User: The target is sigma-70 from Clostridium, the factor that directs RNA polymerase to promoters.

Target sequence: MKYEFKPEHIVDKHPQRTIDANDPLLEKINLEQLLTKAKSKNKRAIGEICRRFDGMIVNLAVSFYIEGYTIEDVIQEGRLSLIKAIYKYDMKSKYHFPAYAAAAIKKNFYSRIRGSVKKYGSCSLYSVNDMGGQLIDMIESEEDIEEEFIKRQQSTKLWRALGKLSKKERYIIIWYYIWERGLKEYAAKQNMSYRTAAVRKKRALDHLRNIMDSP

Starting minibinder: MDVYEAYQAPFDFDNWEDALDAFLDEVGGEESDPEEIEKHRESFFELLNVAGYDVDREEFEREFKERLEEAQQ

This is the structural model for those sequences.
Amino acid sequence: MKYEFKPEHIVDKHPQRTIDANDPLLEKINLEQLLTKAKSKNKRAIGEICRRFDGMIVNLAVSFYIEGYTIEDVIQEGRLSLIKAIYKYDMKSKYHFPAYAAAAIKKNFYSRIRGSVKKYGSCSLYSVNDMGGQLIDMIESEEDIEEEFIKRQQSTKLWRALGKLSKKERYIIIWYYIWERGLKEYAAKQNMSYRTAAVRKKRALDHLRNIMDSP
Amino acid sequence: MDVYEAYQAPFDFDNWEDALDAFLDEVGGEESDPEEIEKHRESFFELLNVAGYDVDREEFEREFKERLEEAQQ
Repeated sequence: MKYEFKPEHIVDKHPQRTIDANDPLLEKINLEQLLTKAKSKNKRAIGEICRRFDGMIVNLAVSFYIEGYTIEDVIQEGRLSLIKAIYKYDMKSKYHFPAYAAAAIKKNFYSRIRGSVKKYGSCSLYSVNDMGGQLIDMIESEEDIEEEFIKRQQSTKLWRALGKLSKKERYIIIWYYIWERGLKEYAAKQNMSYRTAAVRKKRALDHLRNIMDSP
Repeated sequence: MDVYEAYQAPFDFDNWEDALDAFLDEVGGEESDPEEIEKHRESFFELLNVAGYDVDREEFEREFKERLEEAQQ
């Protein structure tokens, strides 16, 4: 039976609640000042750091498939890891905070994957490129479970396909279809015209469709 | 410009040379403190490793120096 991918299958119906509105008081403050405030438990400063690092977290999260998690769930794990990194970061480190945080997030994802692996039969420690082989072992006997199995197969295939896109292709797909954010906003953030952004989105979606439609 | 945007480059590009160009376009023209430049160099190299690039350190340091000088002109 031929599988036909449709763009609406990307959206799993969770809102972008974790992308907060701008905080005008904090938007212009440099990272060192934000870190000082965040280390003092200032929740708005912590939130602003999380907002600025969303792109990094997203790109790291695509590499770390966890059975039963959505990509948004893994992004939330990344945010928790970022918050821990804020508290642990030494301002006298030989590394700037972005490098320290990225390493901490990746280590946490690696640890979470190891803790959850026993039912999958394959380890995703290396890549999400080959994640499909053990899902059948998790099937239970009810119709709701058959529907859930089909959804997980499509979600796994989608996550694998996102990993095969270039980083720029992946980002605009996540931005537009998963976060449901506007293309005008994307174009402004990326310093490009709306027309250029529209071409990039179309090319990224076409590439994703080709990957998803492959046998 | 806040430095965190420049540190997104390893996650926005598919090769590390383009990522380095983008990084230094944002950061390199304004920074002259040698200790801060070294910290940026070490941080960016670590980020390339975390992002999964396979980068030779000697080649990276040569390219970093050359492109930094170009960005500061």

Where is the site?

Advisor: Binder helix 1 lies against target M56 and N59, the following loop meets K167, and helix 3 runs along target residues 93 to 106. All structures and outcomes here are computed predictions and may not reflect real binding.

User: Binder D12 grazes target K167 and K168, E31 has no steady contact, and E46 rests on Y95 and A99. With D12F, E31V and E46F, would predicted binding get stronger?

Advisor: Yes, and this becomes the current lead. F12 packs against target G55, K168 and Y171, F46 adds A103, and V31 stays clear. Rings probably cover these surfaces better than acids, though no mutation is isolated.

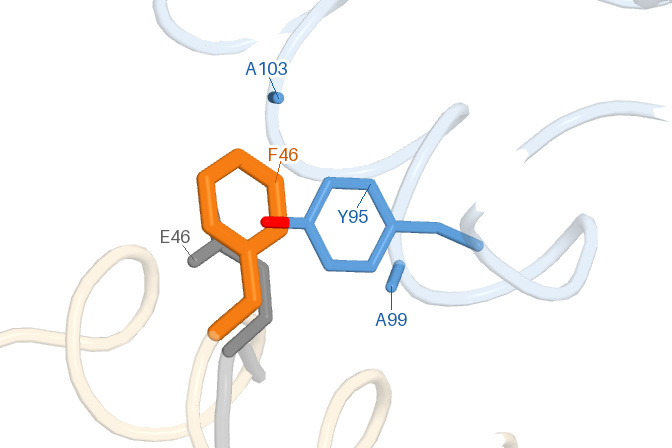
E46F beside target Y95, A99 and A103, with the old side chain gray, the new one orange and target residues blue. These views use one predicted model apiece and draw its polar contacts as dashes; the text goes by what most predictions agree on, which may be fewer bonds.

User: Binder D14, E36 and K39 hydrogen-bond to target K167, H96 and S93 respectively, and F46 covers Y95, A99 and A103. Do D14N, E36Q, K39F and F46Y compromise predicted recognition?

Advisor: Yes, severely. Y46 keeps its partners and F39 lies along target residues 94 to 96, but all three hydrogen bonds vanish, a likely cause.

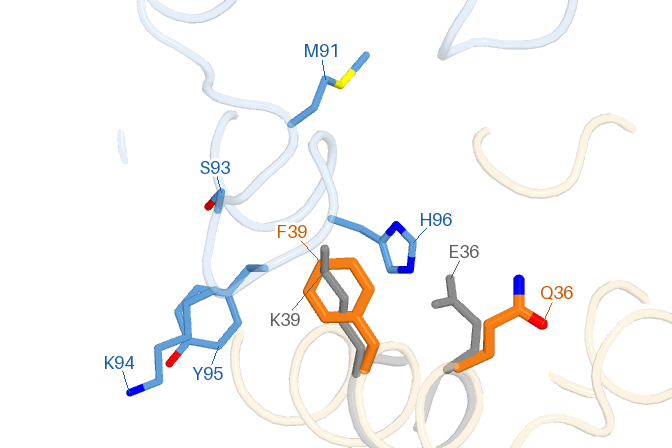
K39F and E36Q near target S93, K94, Y95 and H96.

User: Binder E5 forms a salt bridge with target R52, and L47 touches A99. How does a design with E5W and L47Y compare?

Advisor: It probably underperforms the current lead by far. W5 reaches target W179 and Y47 adds M56, P98 and A102, but the salt bridge goes, as does binder Y4's bond to target E32. The bulk may displace helix 1.

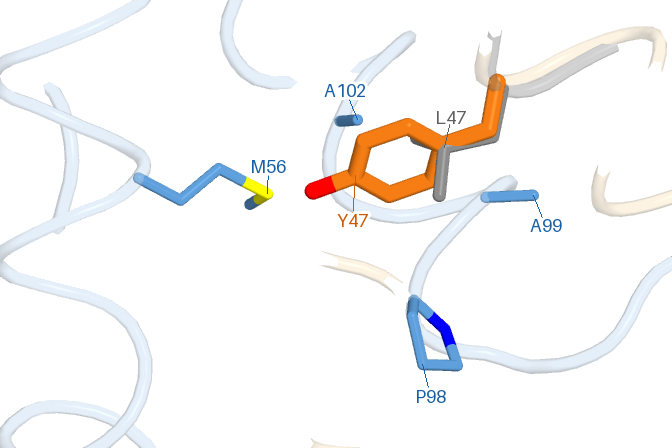
L47Y among target M56, P98, A99 and A102.

User: Binder E36 bonds to target H96, K39 to the S93 backbone, E42 brushes Y95, and V50 contacts A102, A103 and K106. True or false: E36K, K39R, E42Q and V50L weaken predicted binding.

Advisor: True, greatly. R39 gains hydrogen bonds, and Q42 and L50 change little, but K36 loses the bond to target H96. That loss, or the added positive charge near target lysines, may be responsible.

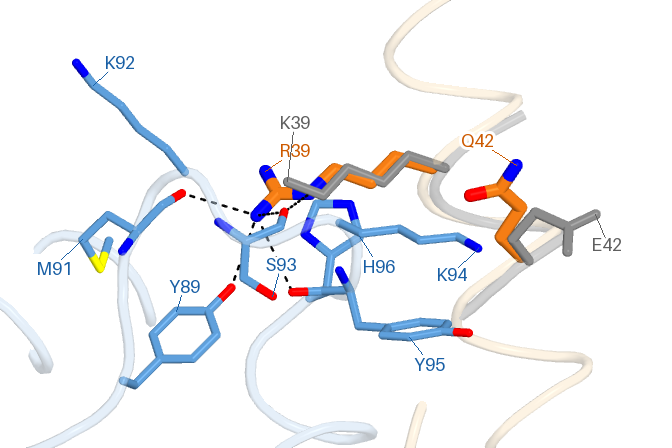
K39R and E42Q near target Y89 and residues 91 to 96.

User: Binder Y4 packs against target L31, E32, H96 and P98, bonding to E32. F13's backbone bonds to K167, while E26 and G29 have no steady partners. Where does Y4W, F13E, E26A and G29A land?

Advisor: Above the current lead in the predictions, so it takes over. W4 keeps the packing without the hydrogen bond, and E13 adds a salt bridge to target K168. The larger ring and charge pairing may help, and the alanines, still away from the target, could steady helix 2.

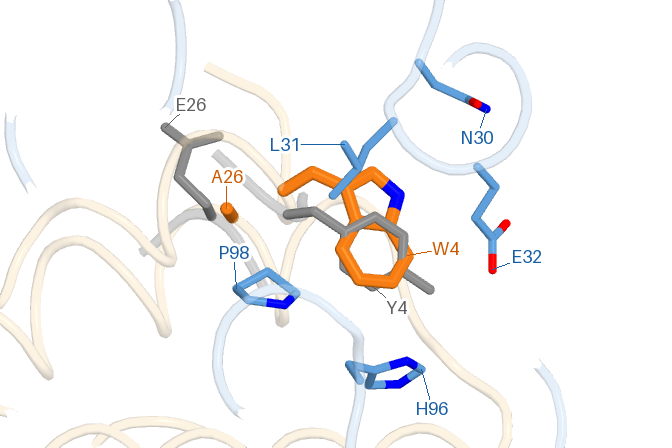
Y4W and E26A, with target L31, E32, H96 and P98.

User: Binder Q8 touches target F53, D14 skims S166 and K167, and F46 covers Y95, A99 and A103. Would Q8A, D14P and F46L be an upgrade?

Advisor: No, a predicted downgrade. A8 and P14 lose their contacts, L46 misses target A103, and binder W4 slips off target E32 and H96. Smaller side chains probably leave gaps.

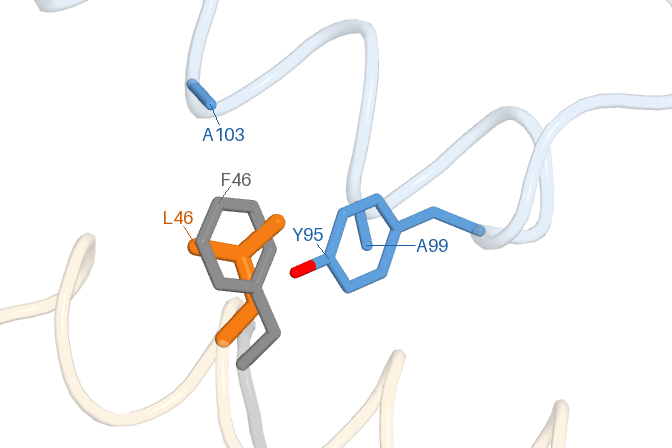
F46L beside target Y95, A99 and A103.

User: Binder F11 lies on target M56, N59 and L60, S43 bonds to the H96 backbone, and V50 meets A102, A103 and K106. Would F11E, S43T and V50D strengthen binding?

Advisor: No, it is expected to weaken sharply. T43 keeps its bond, E11 bonds to target N59 and D50 pairs with K106, but their packing on L60 and both alanines disappears. Charges probably suit these nonpolar patches poorly.

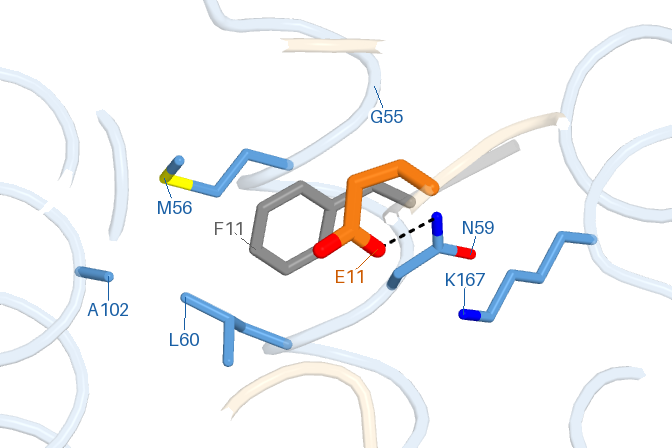
F11E near target M56, N59 and L60.

User: Binder D2 grazes target N30, F11 covers M56, N59 and L60, F46 spans Y95, A99 and A103, and L47 touches A99. Do D2Q, F11M, F46L and L47F compromise recognition?

Advisor: Yes, heavily, according to the prediction. F47 adds target M56 and A102, but Q2 touches nothing steadily, M11 leaves L60 and L46 leaves A103. Binder W4 also loses most of its partners, suggesting that helix 1 shifts.

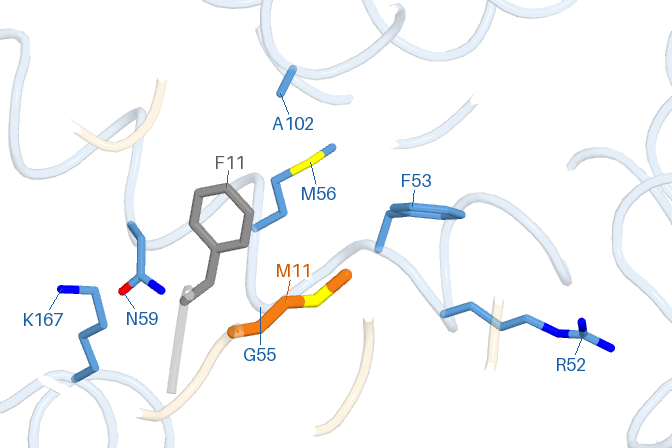
F11M near target F53, M56 and N59.

User: Binder W4 nestles among target L31, E32, H96 and P98, and E42 brushes Y95. How do W4L and E42N compare?

Advisor: This design probably underperforms the current lead. N42 still only brushes target Y95, while L4 loses E32. Leucine may fill this site less fully than tryptophan.

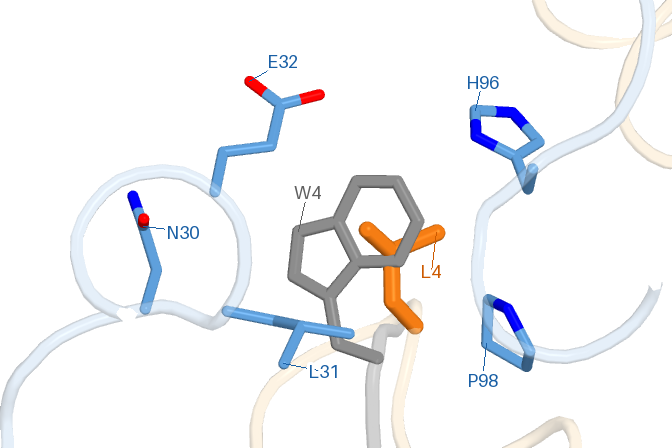
W4L among target L31, E32, H96 and P98.

User: Binder P10 skims target K167, E13 pairs with K168, and F11 and F46 sit on the M56 and A99 patches. True or false: P10A, F11M, E13D and F46L weaken predicted binding.

Advisor: True. L46 keeps its partners this time, but A10 loses contact, M11 loses target N59, and D13 drops the salt bridge. Aspartate may be too short to reach K168.

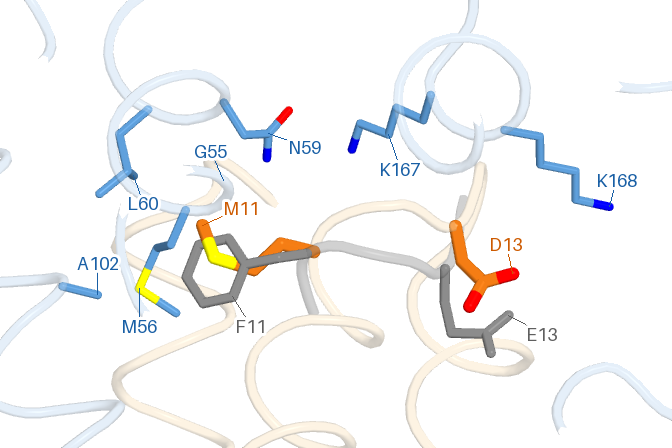
F11M and E13D near target M56, N59, L60, K167 and K168.

User: Binder Y7 rests on target H96 and P98, K39 and S43 bond to the S93 and H96 backbones, and V50 meets A102, A103 and K106. Where does Y7A, K39W, S43A and V50R land?

Advisor: Far below the current lead in the predictions. No reliable bound arrangement emerges, so new contacts are unknown. Removing a ring and two hydrogen-bonding side chains plausibly undoes the grip around target H96.

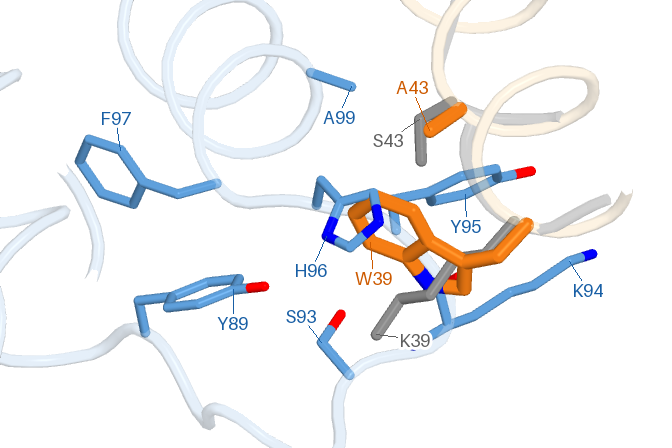
K39W and S43A laid onto the earlier design's pose, near target S93, Y95 and H96.

User: Binder W4 sits by target H96 and P98, F12 covers G55 and Y171, E42 brushes Y95, and Y53 bonds to K167. Would W4F, F12I, E42T and Y53E be an upgrade?

Advisor: No, a modelled downgrade. T42 packs against target Y95 and E53 pairs with K167, but I12 loses G55, and F4 moves toward L34, R52, F53 and F97. Leaving H96 and P98 may be costly.

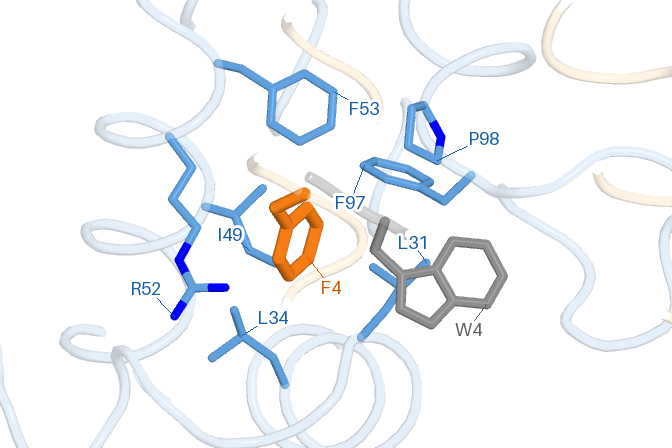
W4F among target L31, L34, R52, F53 and F97.

User: Binder K39 and S43 bond to the backbones of target S93 and H96. Would K39N and S43W strengthen binding?

Advisor: No, predicted binding weakens greatly. W43 packs against target Y95, H96 and A99, but both bonds disappear and binder H40 leaves H96. Asparagine seems too short, and tryptophan may wedge helix 3 away.

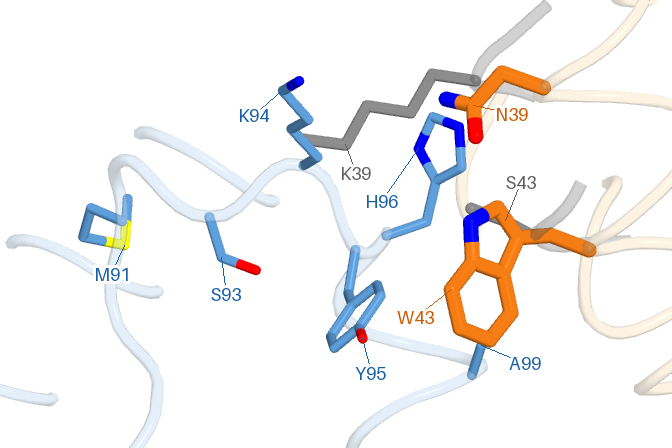
S43W and K39N near target S93, Y95, H96 and A99.

User: Binder W4 sits by target L31 and E32, Q8 touches F53, F12 covers G55 and Y171, and F46 spans Y95, A99 and A103. Do W4Y, Q8M, F12D and F46E compromise predicted recognition?

Advisor: Yes. Y4 regains its bond to target E32 and M8 adds M56, but the restored acids give up G55, Y171 and A103. That again points to the value of nonpolar coverage.

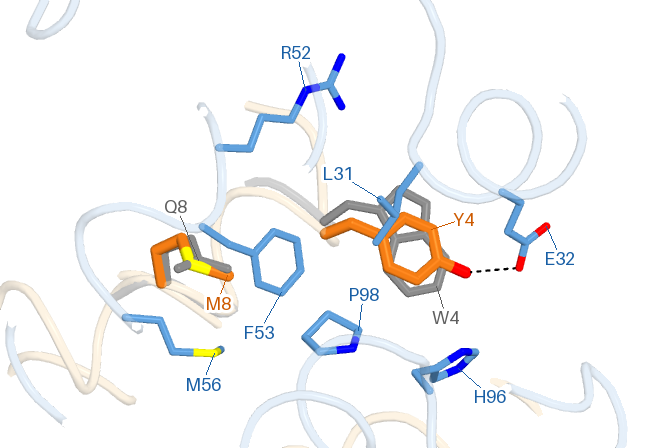
W4Y and Q8M near target L31, E32, F53 and M56.

User: Binder W4 and E36 both contact target H96, P10 skims K167, and L47 touches A99. How do W4Q, P10E, E36Y and L47V compare?

Advisor: This design probably falls far short of the current lead, and its placement is too uncertain to read contacts. Altering two partners of target H96 together may be responsible.

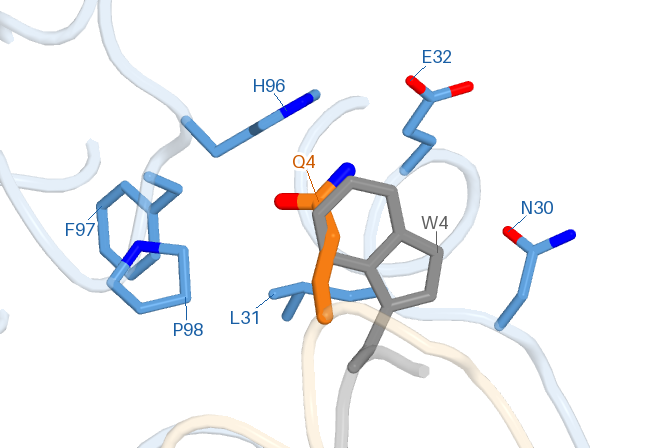
W4Q near target L31, E32, H96 and P98.

User: Binder A22 has no steady contact, and Y53 hydrogen-bonds to target K167. True or false: A22I and Y53F weaken predicted binding.

Advisor: False; it is predicted to bind better and becomes the current lead. I22 stays off the target and binder F53 only grazes K167, which now bonds to binder P10's backbone. The contacts hardly explain the gain; better packing within the binder is possible.

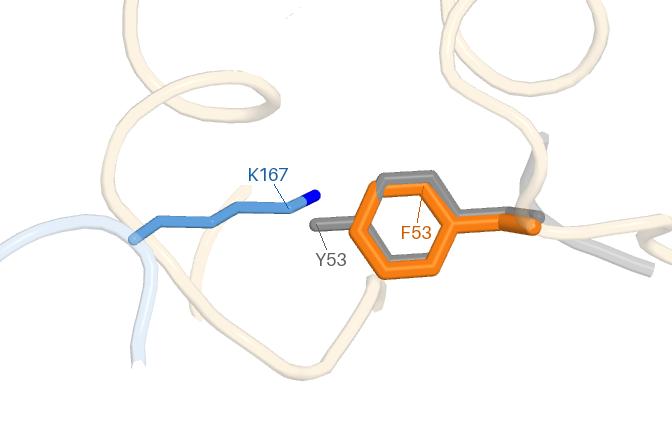
Y53F beside target K167.

User: Which design is best overall?

Advisor: That last one, with a confidently modelled interface and far better predicted binding than the start. It carries Y4W, D12F, F13E, A22I, E26A, G29A, E31V, E46F and Y53F.

Final sequence: MDVWEAYQAPFFEDNWEDALDIFLDAVGAEVSDPEEIEKHRESFFFLLNVAGFDVDREEFEREFKERLEEAQQ

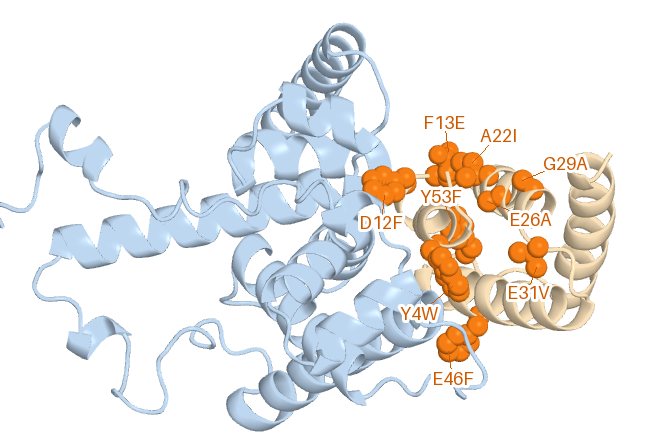
The final complex, target pale blue and binder pale orange, with changed side chains as orange spheres.

User: What does this target want from a binder?

Advisor: The predictions favor aromatic rings on its nonpolar patches: binder W4 and Y7 around target H96 and P98, F11 on M56 and L60, F12 on G55 and Y171, and F46 on Y95, A99 and A103. Moderate aliphatic side chains, binder L47 and V50, suit the target's alanines.

They also favor well-placed polar groups: binder E36 and a small S43 bonding to target H96, a long K39 reaching the S93 backbone, E13 pairing with K168, and D14 bonding to the K167 backbone.

Designs fare worse with acids at binder positions 11, 12, 46 or 50, rings at 39, 43 or 47, or broken hydrogen bonds around target H96. Because mutations come in groups, these preferences remain inferences.